A methionine in a surface loop, next to a proline and a glycine, marks the binding site on this target, a thiamine-binding protein domain-containing protein from Bacillota. The site also takes in a largely nonpolar stretch of strands, the start of a helix and an arginine-bearing loop. The binder is a helical minibinder of 94 residues. All structures and binding effects described here come from computation, not measurement.

Target sequence: MKVCELTLVPLGQGTSCSKYVAGALDSIKDMEGIQYELNPMGTVIAAEELSTLYKAIEIMQESVFKKGANRVYSVIKIDDRRDKERDFHEKIKSVEEKLEK

Starting binder: SATRRLLRETIALARAFADKYLPEYRPRVDRAQRAFDDGDVPEAEAIHAVIEVAAFFVAYAGAEQLKNGGGNADLKSYYERFTDAIERGLDMLQ

This is the structural model for those sequences.
Amino acid sequence: MKVCELTLVPLGQGTSCSKYVAGALDSIKDMEGIQYELNPMGTVIAAEELSTLYKAIEIMQESVFKKGANRVYSVIKIDDRRDKERDFHEKIKSVEEKLEK
Amino acid sequence: SATRRLLRETIALARAFADKYLPEYRPRVDRAQRAFDDGDVPEAEAIHAVIEVAAFFVAYAGAEQLKNGGGNADLKSYYERFTDAIERGLDMLQ
Repeated sequence: MKVCELTLVPLGQGTSCSKYVAGALDSIKDMEGIQYELNPMGTVIAAEELSTLYKAIEIMQESVFKKGANRVYSVIKIDDRRDKERDFHEKIKSVEEKLEK
Repeated sequence: SATRRLLRETIALARAFADKYLPEYRPRVDRAQRAFDDGDVPEAEAIHAVIEVAAFFVAYAGAEQLKNGGGNADLKSYYERFTDAIERGLDMLQ
């Protein structure tokens, strides 16, 4: 299971954050081979295939430009765990617990 | 300097936001403040620390705004101010 924590920050766009967040989630909502959830640290995306994970990130980042941004700062954190099987919800819970420290 | 002013302003903003919306993350802000106050941190390292703090809180402000239907003017203001801090920090690294 590969899990990504993705934060997309549109720069120079003023006050409107909700259209970018909603638009990015919408851009991947029907994508096969991923699971995702919005949490306090951004969007958590999980995939069994690394190529699928990177494609989701690309689609989400491009969606911000399509909504009118000309510059995006992205934070991409990937945990590529191949030594143990773990479901999506267990990983999200683990990330949330680490944020509290 | 302009860098030190940005750092000071962003740390103060992060403290205010954490106190209001995420008090359990106040220790993280306090650690950044102490690192900044020691005075020997290289400028680029300080700028990266500011950007990381701002990105941490901008994600939260964005998510909370979406959950609340976008009607919280306070969250919108914090979101804008954190994104501005990120942009200014990135420009200083250029």

At the start, Phe56 and Tyr60 in binder helix 3 rest on target Met41 and Pro40, respectively. In helix 4, Ile86 lies against target Val9, Leu11 and Tyr73. Each variant carries substitutions in the binder and is compared with the template, meaning the best design up to that point.

Gln65 to Met in helix 3, together with Lys76 to Tyr in helix 4, scores level with the template. Met65 touches target Cys17 as the glutamine does, and Tyr76 lies against target Thr15, which the lysine only grazes. The fuller contact brings no evident gain, and neither substitution is kept.

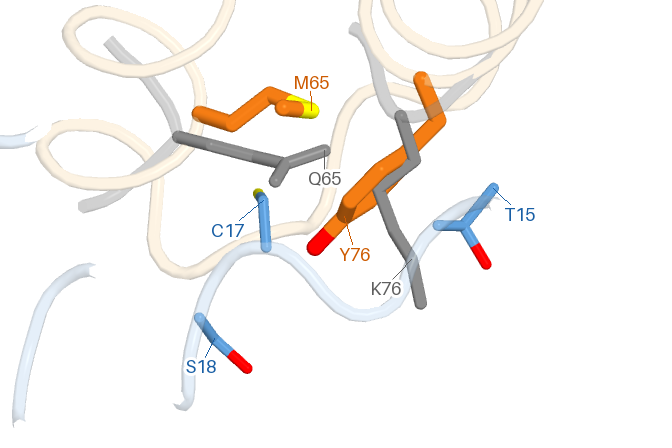
Gln65 to Met and Lys76 to Tyr, with old side chains in gray, new ones in orange, and target Thr15, Cys17 and Ser18 in blue. Only one of the repeated predictions is pictured each time, with dashes for its possible hydrogen bonds; some don't hold up in repeat predictions, and the text doesn't count them.

Leu90 to Ile, in helix 4, is expected to leave affinity unchanged. Leucine reaches target Arg71 and Tyr73, whereas its beta-branched isomer retains only Tyr73, suggesting that this contact with the arginine is dispensable. Leu90 stays.

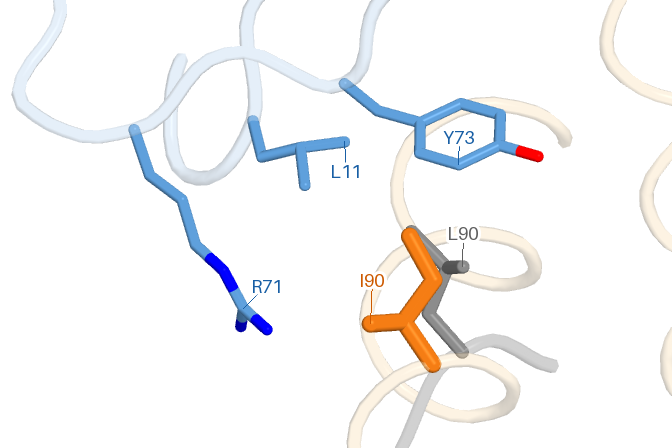
Leu90 to Ile, with target Leu11, Arg71 and Tyr73.

Pairing Arg28 to Ala in helix 2 with Tyr60 to Phe in helix 3 gives a tie, and the template stands. Neither residue at position 28 has a lasting target contact. Phe60 remains on target Pro40 and adds a hydrogen bond between their backbones, so the tyrosine hydroxyl appears unnecessary.

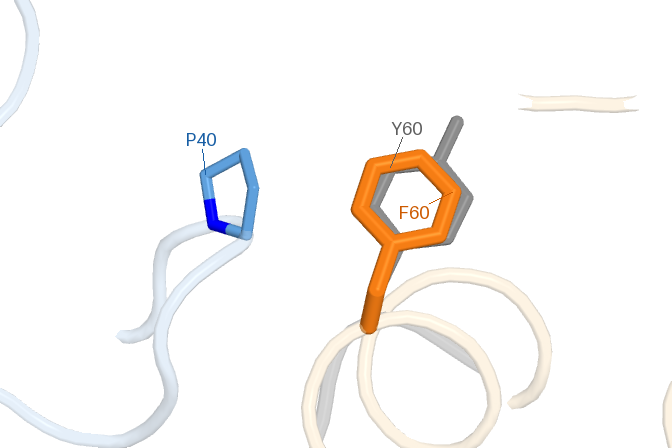
Tyr60 to Phe, with target Pro40.

Tyr79 to Thr, in helix 4, scores about the same as the template and is not kept. The smaller threonine still reaches target Cys17, so that contact needs no ring. Elsewhere, binder Ala55 meets target Tyr73 and binder Lys76 meets target Thr15, while binder Arg28 nears the like charge of target Lys77.

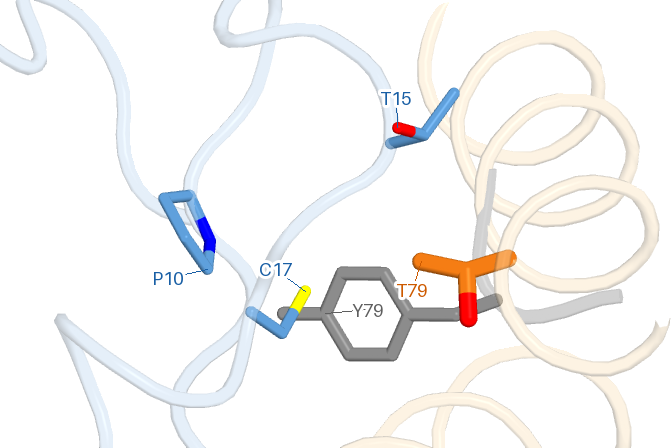
Tyr79 to Thr, with target Pro10, Thr15 and Cys17.

At the binder's C-terminus, Gln94 to Gly makes no predicted difference. The glutamine only brushes target Arg71, so little is lost when glycine gives up that contact. The template is unchanged.

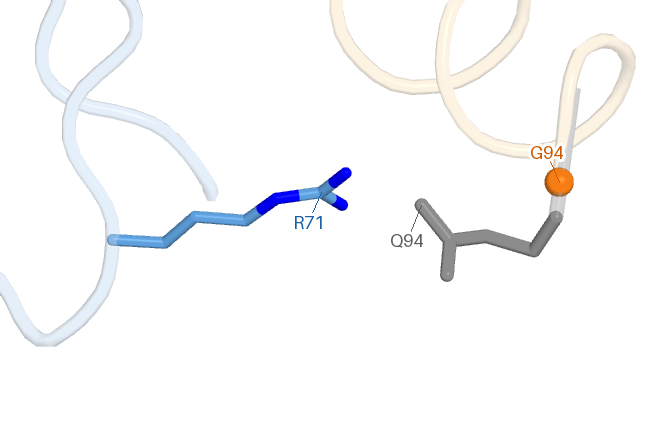
Gln94 to Gly, with target Arg71.

Tyr79 to Arg with Glu87 to Asp, both in helix 4, scores below the template. Arg79 keeps the contact with target Cys17. The shorter Asp87 leaves target Leu11 and forms a salt bridge with target Arg71, while binder Asp91 loses its own bridge to that arginine. The acids may compete for one partner, but the cost cannot be assigned to either substitution, and both are dropped.

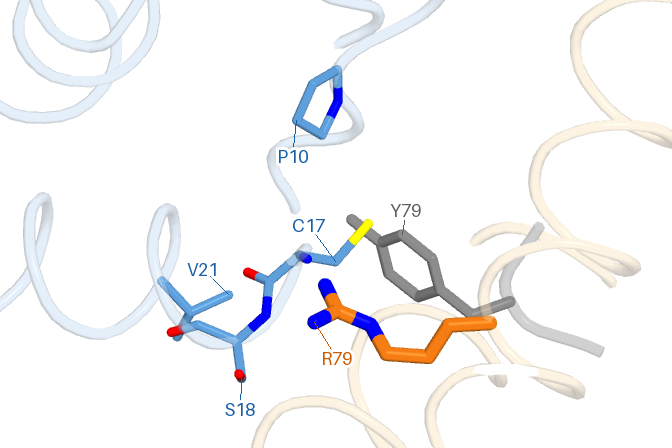
Tyr79 to Arg, with target Pro10, Cys17, Ser18 and Val21.

Gln94 to Asn scores on a par with the template and is set aside. The shorter amide skims target Arg71 just as the longer one does, consistent with a chain end that contributes little.

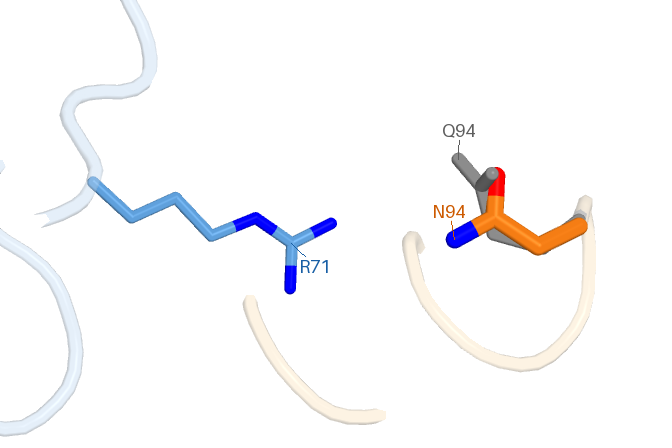
Gln94 to Asn, with target Arg71.

With Glu87 to Ala, predicted affinity holds steady. Alanine makes only glancing contact with target Leu11 and Arg71, whereas glutamate leans on Leu11, and binder Lys76 settles against target Thr15. A negative charge seems optional here, though the template retains Glu87.

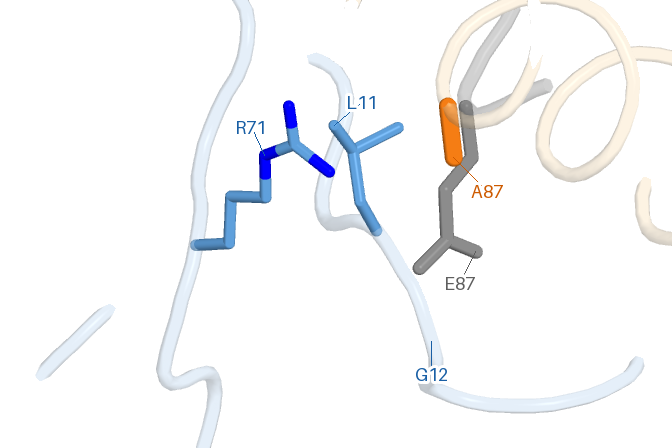
Glu87 to Ala, with target Leu11, Gly12 and Arg71.

Arg28 to Thr, in helix 2, scores neither above nor below the template. Neither side chain holds a target contact. Binder Glu87 gains a hydrogen bond to the backbone of target Gly12 without evident benefit, and Arg28 stays.

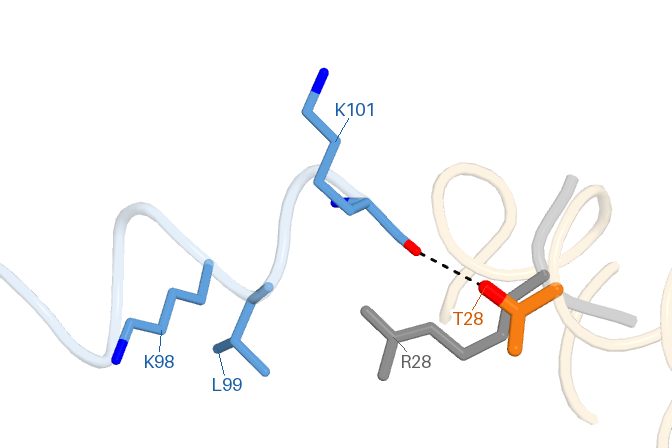
Arg28 to Thr, with target Lys98, Leu99 and Lys101.

Gly70 to Glu, in the loop between helices 3 and 4, is expected to enhance affinity. Neither residue steadily touches the target in this comparison, but contacts gather around target Thr15: binder Gln65 hydrogen-bonds to its backbone, and binder Lys76 and Tyr79 rest against it. Replacing a flexible glycine may steady the loop and position the flanking helices. This variant becomes the template.

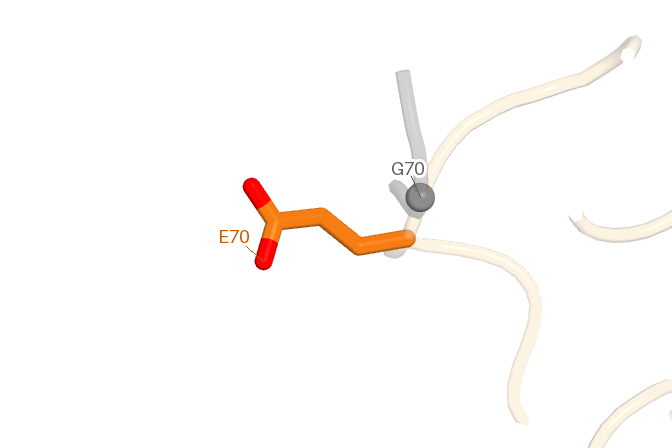
Gly70 to Glu, with no target residue near enough to be drawn.

Tyr79 to Ala scores below the new template and is discarded. Tyrosine covers target Thr15 and Cys17, while alanine scarcely reaches Cys17. Binder Gln65 also loses its bond to target Thr15, and binder Ala59 and Ala63 leave target Met41 and Pro40. New contacts elsewhere, including a salt bridge from binder Glu52 to target Lys77, apparently do not compensate.

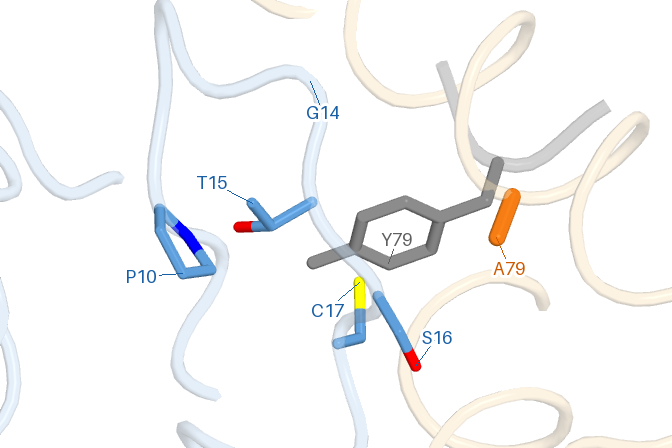
Tyr79 to Ala, with target Pro10, Thr15 and Cys17.

In helix 3, Phe56 to Gln scores above the template and is carried forward. Glutamine lies against target Met41 as the ring does, and binder Tyr25 joins it there. Binder Glu52 bridges to target Lys77 and binder Ala55 meets target Tyr73, although binder Ala63 and Leu66 leave target Pro40 and Ser18. The slimmer, flexible side chain may let this part of the helix seat more closely.

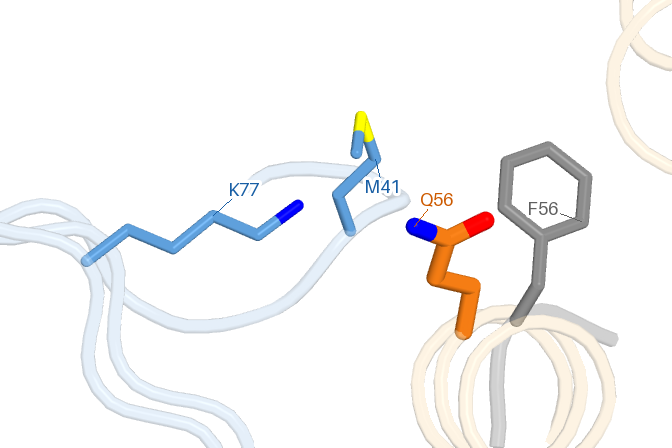
Phe56 to Gln, with target Met41 and Lys77.

Combining Ala55 to Leu in helix 3 with Asp91 to Glu in helix 4 is expected to reduce affinity. Leu55 extends beyond target Tyr73 to Thr7 and Val75, but Glu91 fails to keep the salt bridge with target Arg71. Binder Ile86 and Leu90 also lose target Leu11 and Arg71, respectively. Either the added bulk or the longer acid could be disturbing helix 4, and neither is kept.

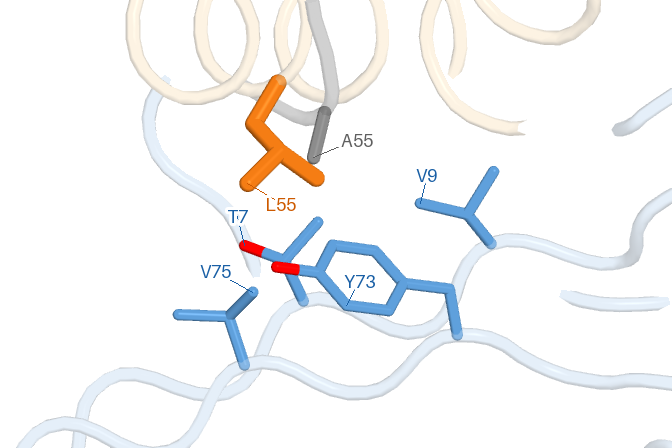
Ala55 to Leu, with target Thr7, Val9, Tyr73 and Val75.

Ala59 to His, in helix 3, scores above the template. Alanine touches only target Met41, whereas histidine also lies against target Gly42 and hydrogen-bonds to the backbone of target Asn39 and Gly42. An imidazole offers both a flat face and polar nitrogens, which plausibly suits a loop with available backbone groups. His59 joins the template.

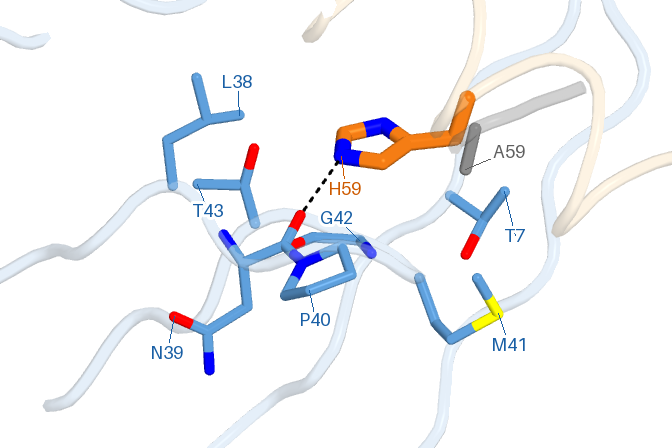
Ala59 to His, with target Thr7, Asn39, Met41 and Gly42.

Ala61 to Ile in helix 3, made together with Tyr79 to Ala, is expected to enhance affinity, and both are carried forward. Ile61 loses the alanine's faint contact with target Cys17, and Ala79 only skims target Thr15 and Cys17 where tyrosine rests on Cys17. Binder Arg28 and Thr83 gain target Met41 and Leu11, while binder Gln65 and Glu70 lose packing against target Cys17 and Ser18. These contacts do not clearly explain the gain. Since Ala79 alone scores below an earlier template, its effect presumably depends on Ile61 or on the substitutions adopted in between.

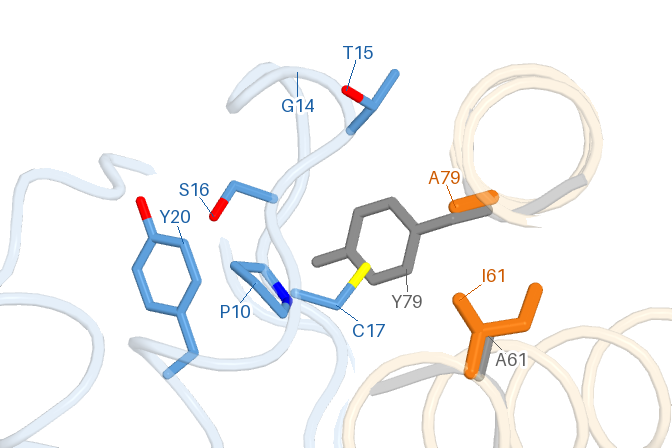
Ala61 to Ile and Tyr79 to Ala, with target Pro10, Thr15, Cys17 and Tyr20.

The variant with His59 to Phe and Glu87 to Tyr scores below the template, which stands. Phe59 spreads onto target Val21, Leu38 and Pro40, and Tyr87 touches target Arg71 as well as Leu11. However, phenylalanine cannot make the histidine's hydrogen bonds, and binder Tyr60 loses its backbone bond to target Pro40. Lost polar contacts may outweigh the added packing, though Tyr87 could share the blame.

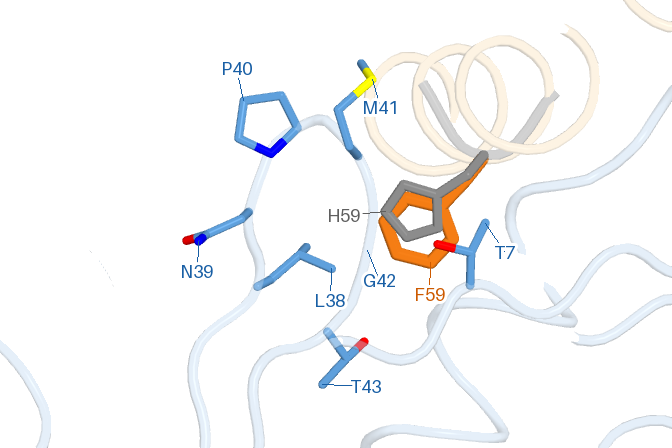
His59 to Phe, with target Thr7 and Leu38 through Thr43.

Ile51 to Met, in helix 3, scores level with the template and is not adopted. Both nonpolar side chains lie against target Tyr73, which seems to accept either shape. Binder Thr83 leaves target Leu11 at no apparent cost.

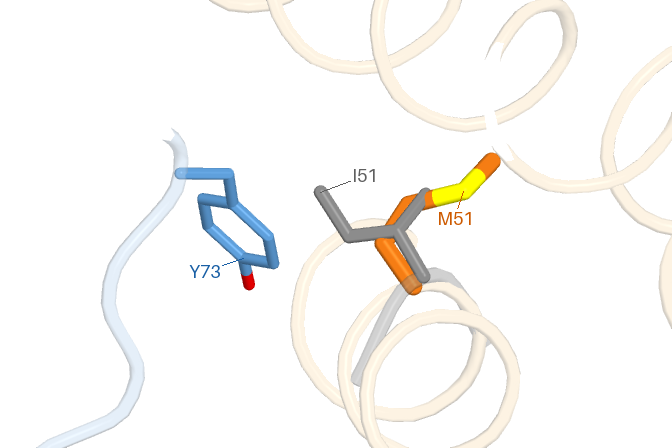
Ile51 to Met, with target Tyr73.

Gln94 to Ala is not expected to alter affinity, so the glutamine stays. Alanine gives up the slight contact with target Arg71 and, like glycine and asparagine, is tolerated at the chain end.

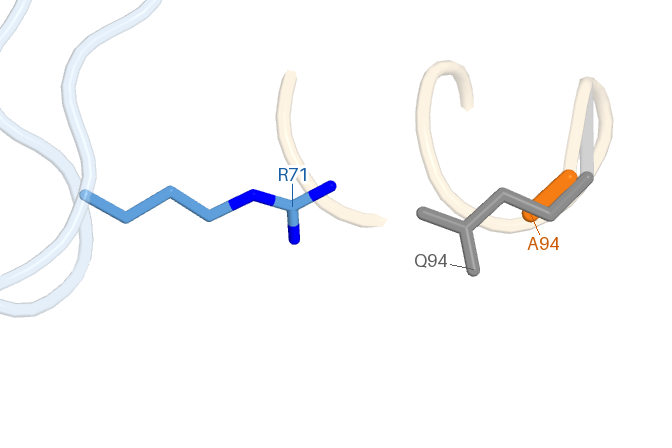
Gln94 to Ala, with target Arg71.

The best design overall carries Phe56 to Gln, Ala59 to His, Ala61 to Ile, Gly70 to Glu and Tyr79 to Ala. It scores far above the start, and its interface is predicted with confidence.

Final binder: SATRRLLRETIALARAFADKYLPEYRPRVDRAQRAFDDGDVPEAEAIHAVIEVAAQFVHYIGAEQLKNGEGNADLKSYAERFTDAIERGLDMLQ

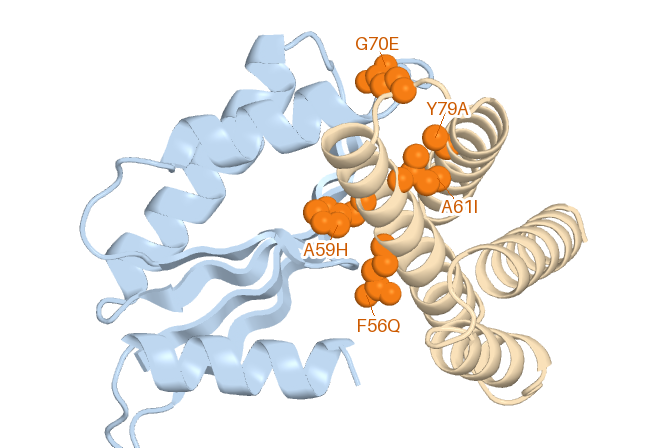
The final complex, with the target in pale blue, the binder in pale orange and side chains that differ from the start as orange spheres.

The predictions favor a binder that meets the target's Met41 loop with polar groups as well as packing. That means histidine at position 59 to bond with the backbone of target Asn39 and Gly42, glutamine over phenylalanine at 56, and an aromatic ring at 60 against target Pro40. They also favor glutamate over glycine at 70. In the final model it hydrogen-bonds to target Ser16 and Ser18, while binder Gln65 engages the neighboring target backbone.

On the target's strands, the favored design places nonpolar Ile51, Ala55, Ile86 and Leu90 around target Tyr73. Salt bridges run from binder Glu52 to target Lys77 and from binder Asp91 to target Arg71. Binder positions 28 and 94 tolerate the replacements tried, and 51 and 90 accept similar nonpolar residues.

The predictions argue against combinations that sacrifice the His59 hydrogen bonds or the Asp91 salt bridge, even when bulkier side chains touch more of the target. Alanine at 79 is favored only in the company of the other retained substitutions, so it needs reassessing on any new template.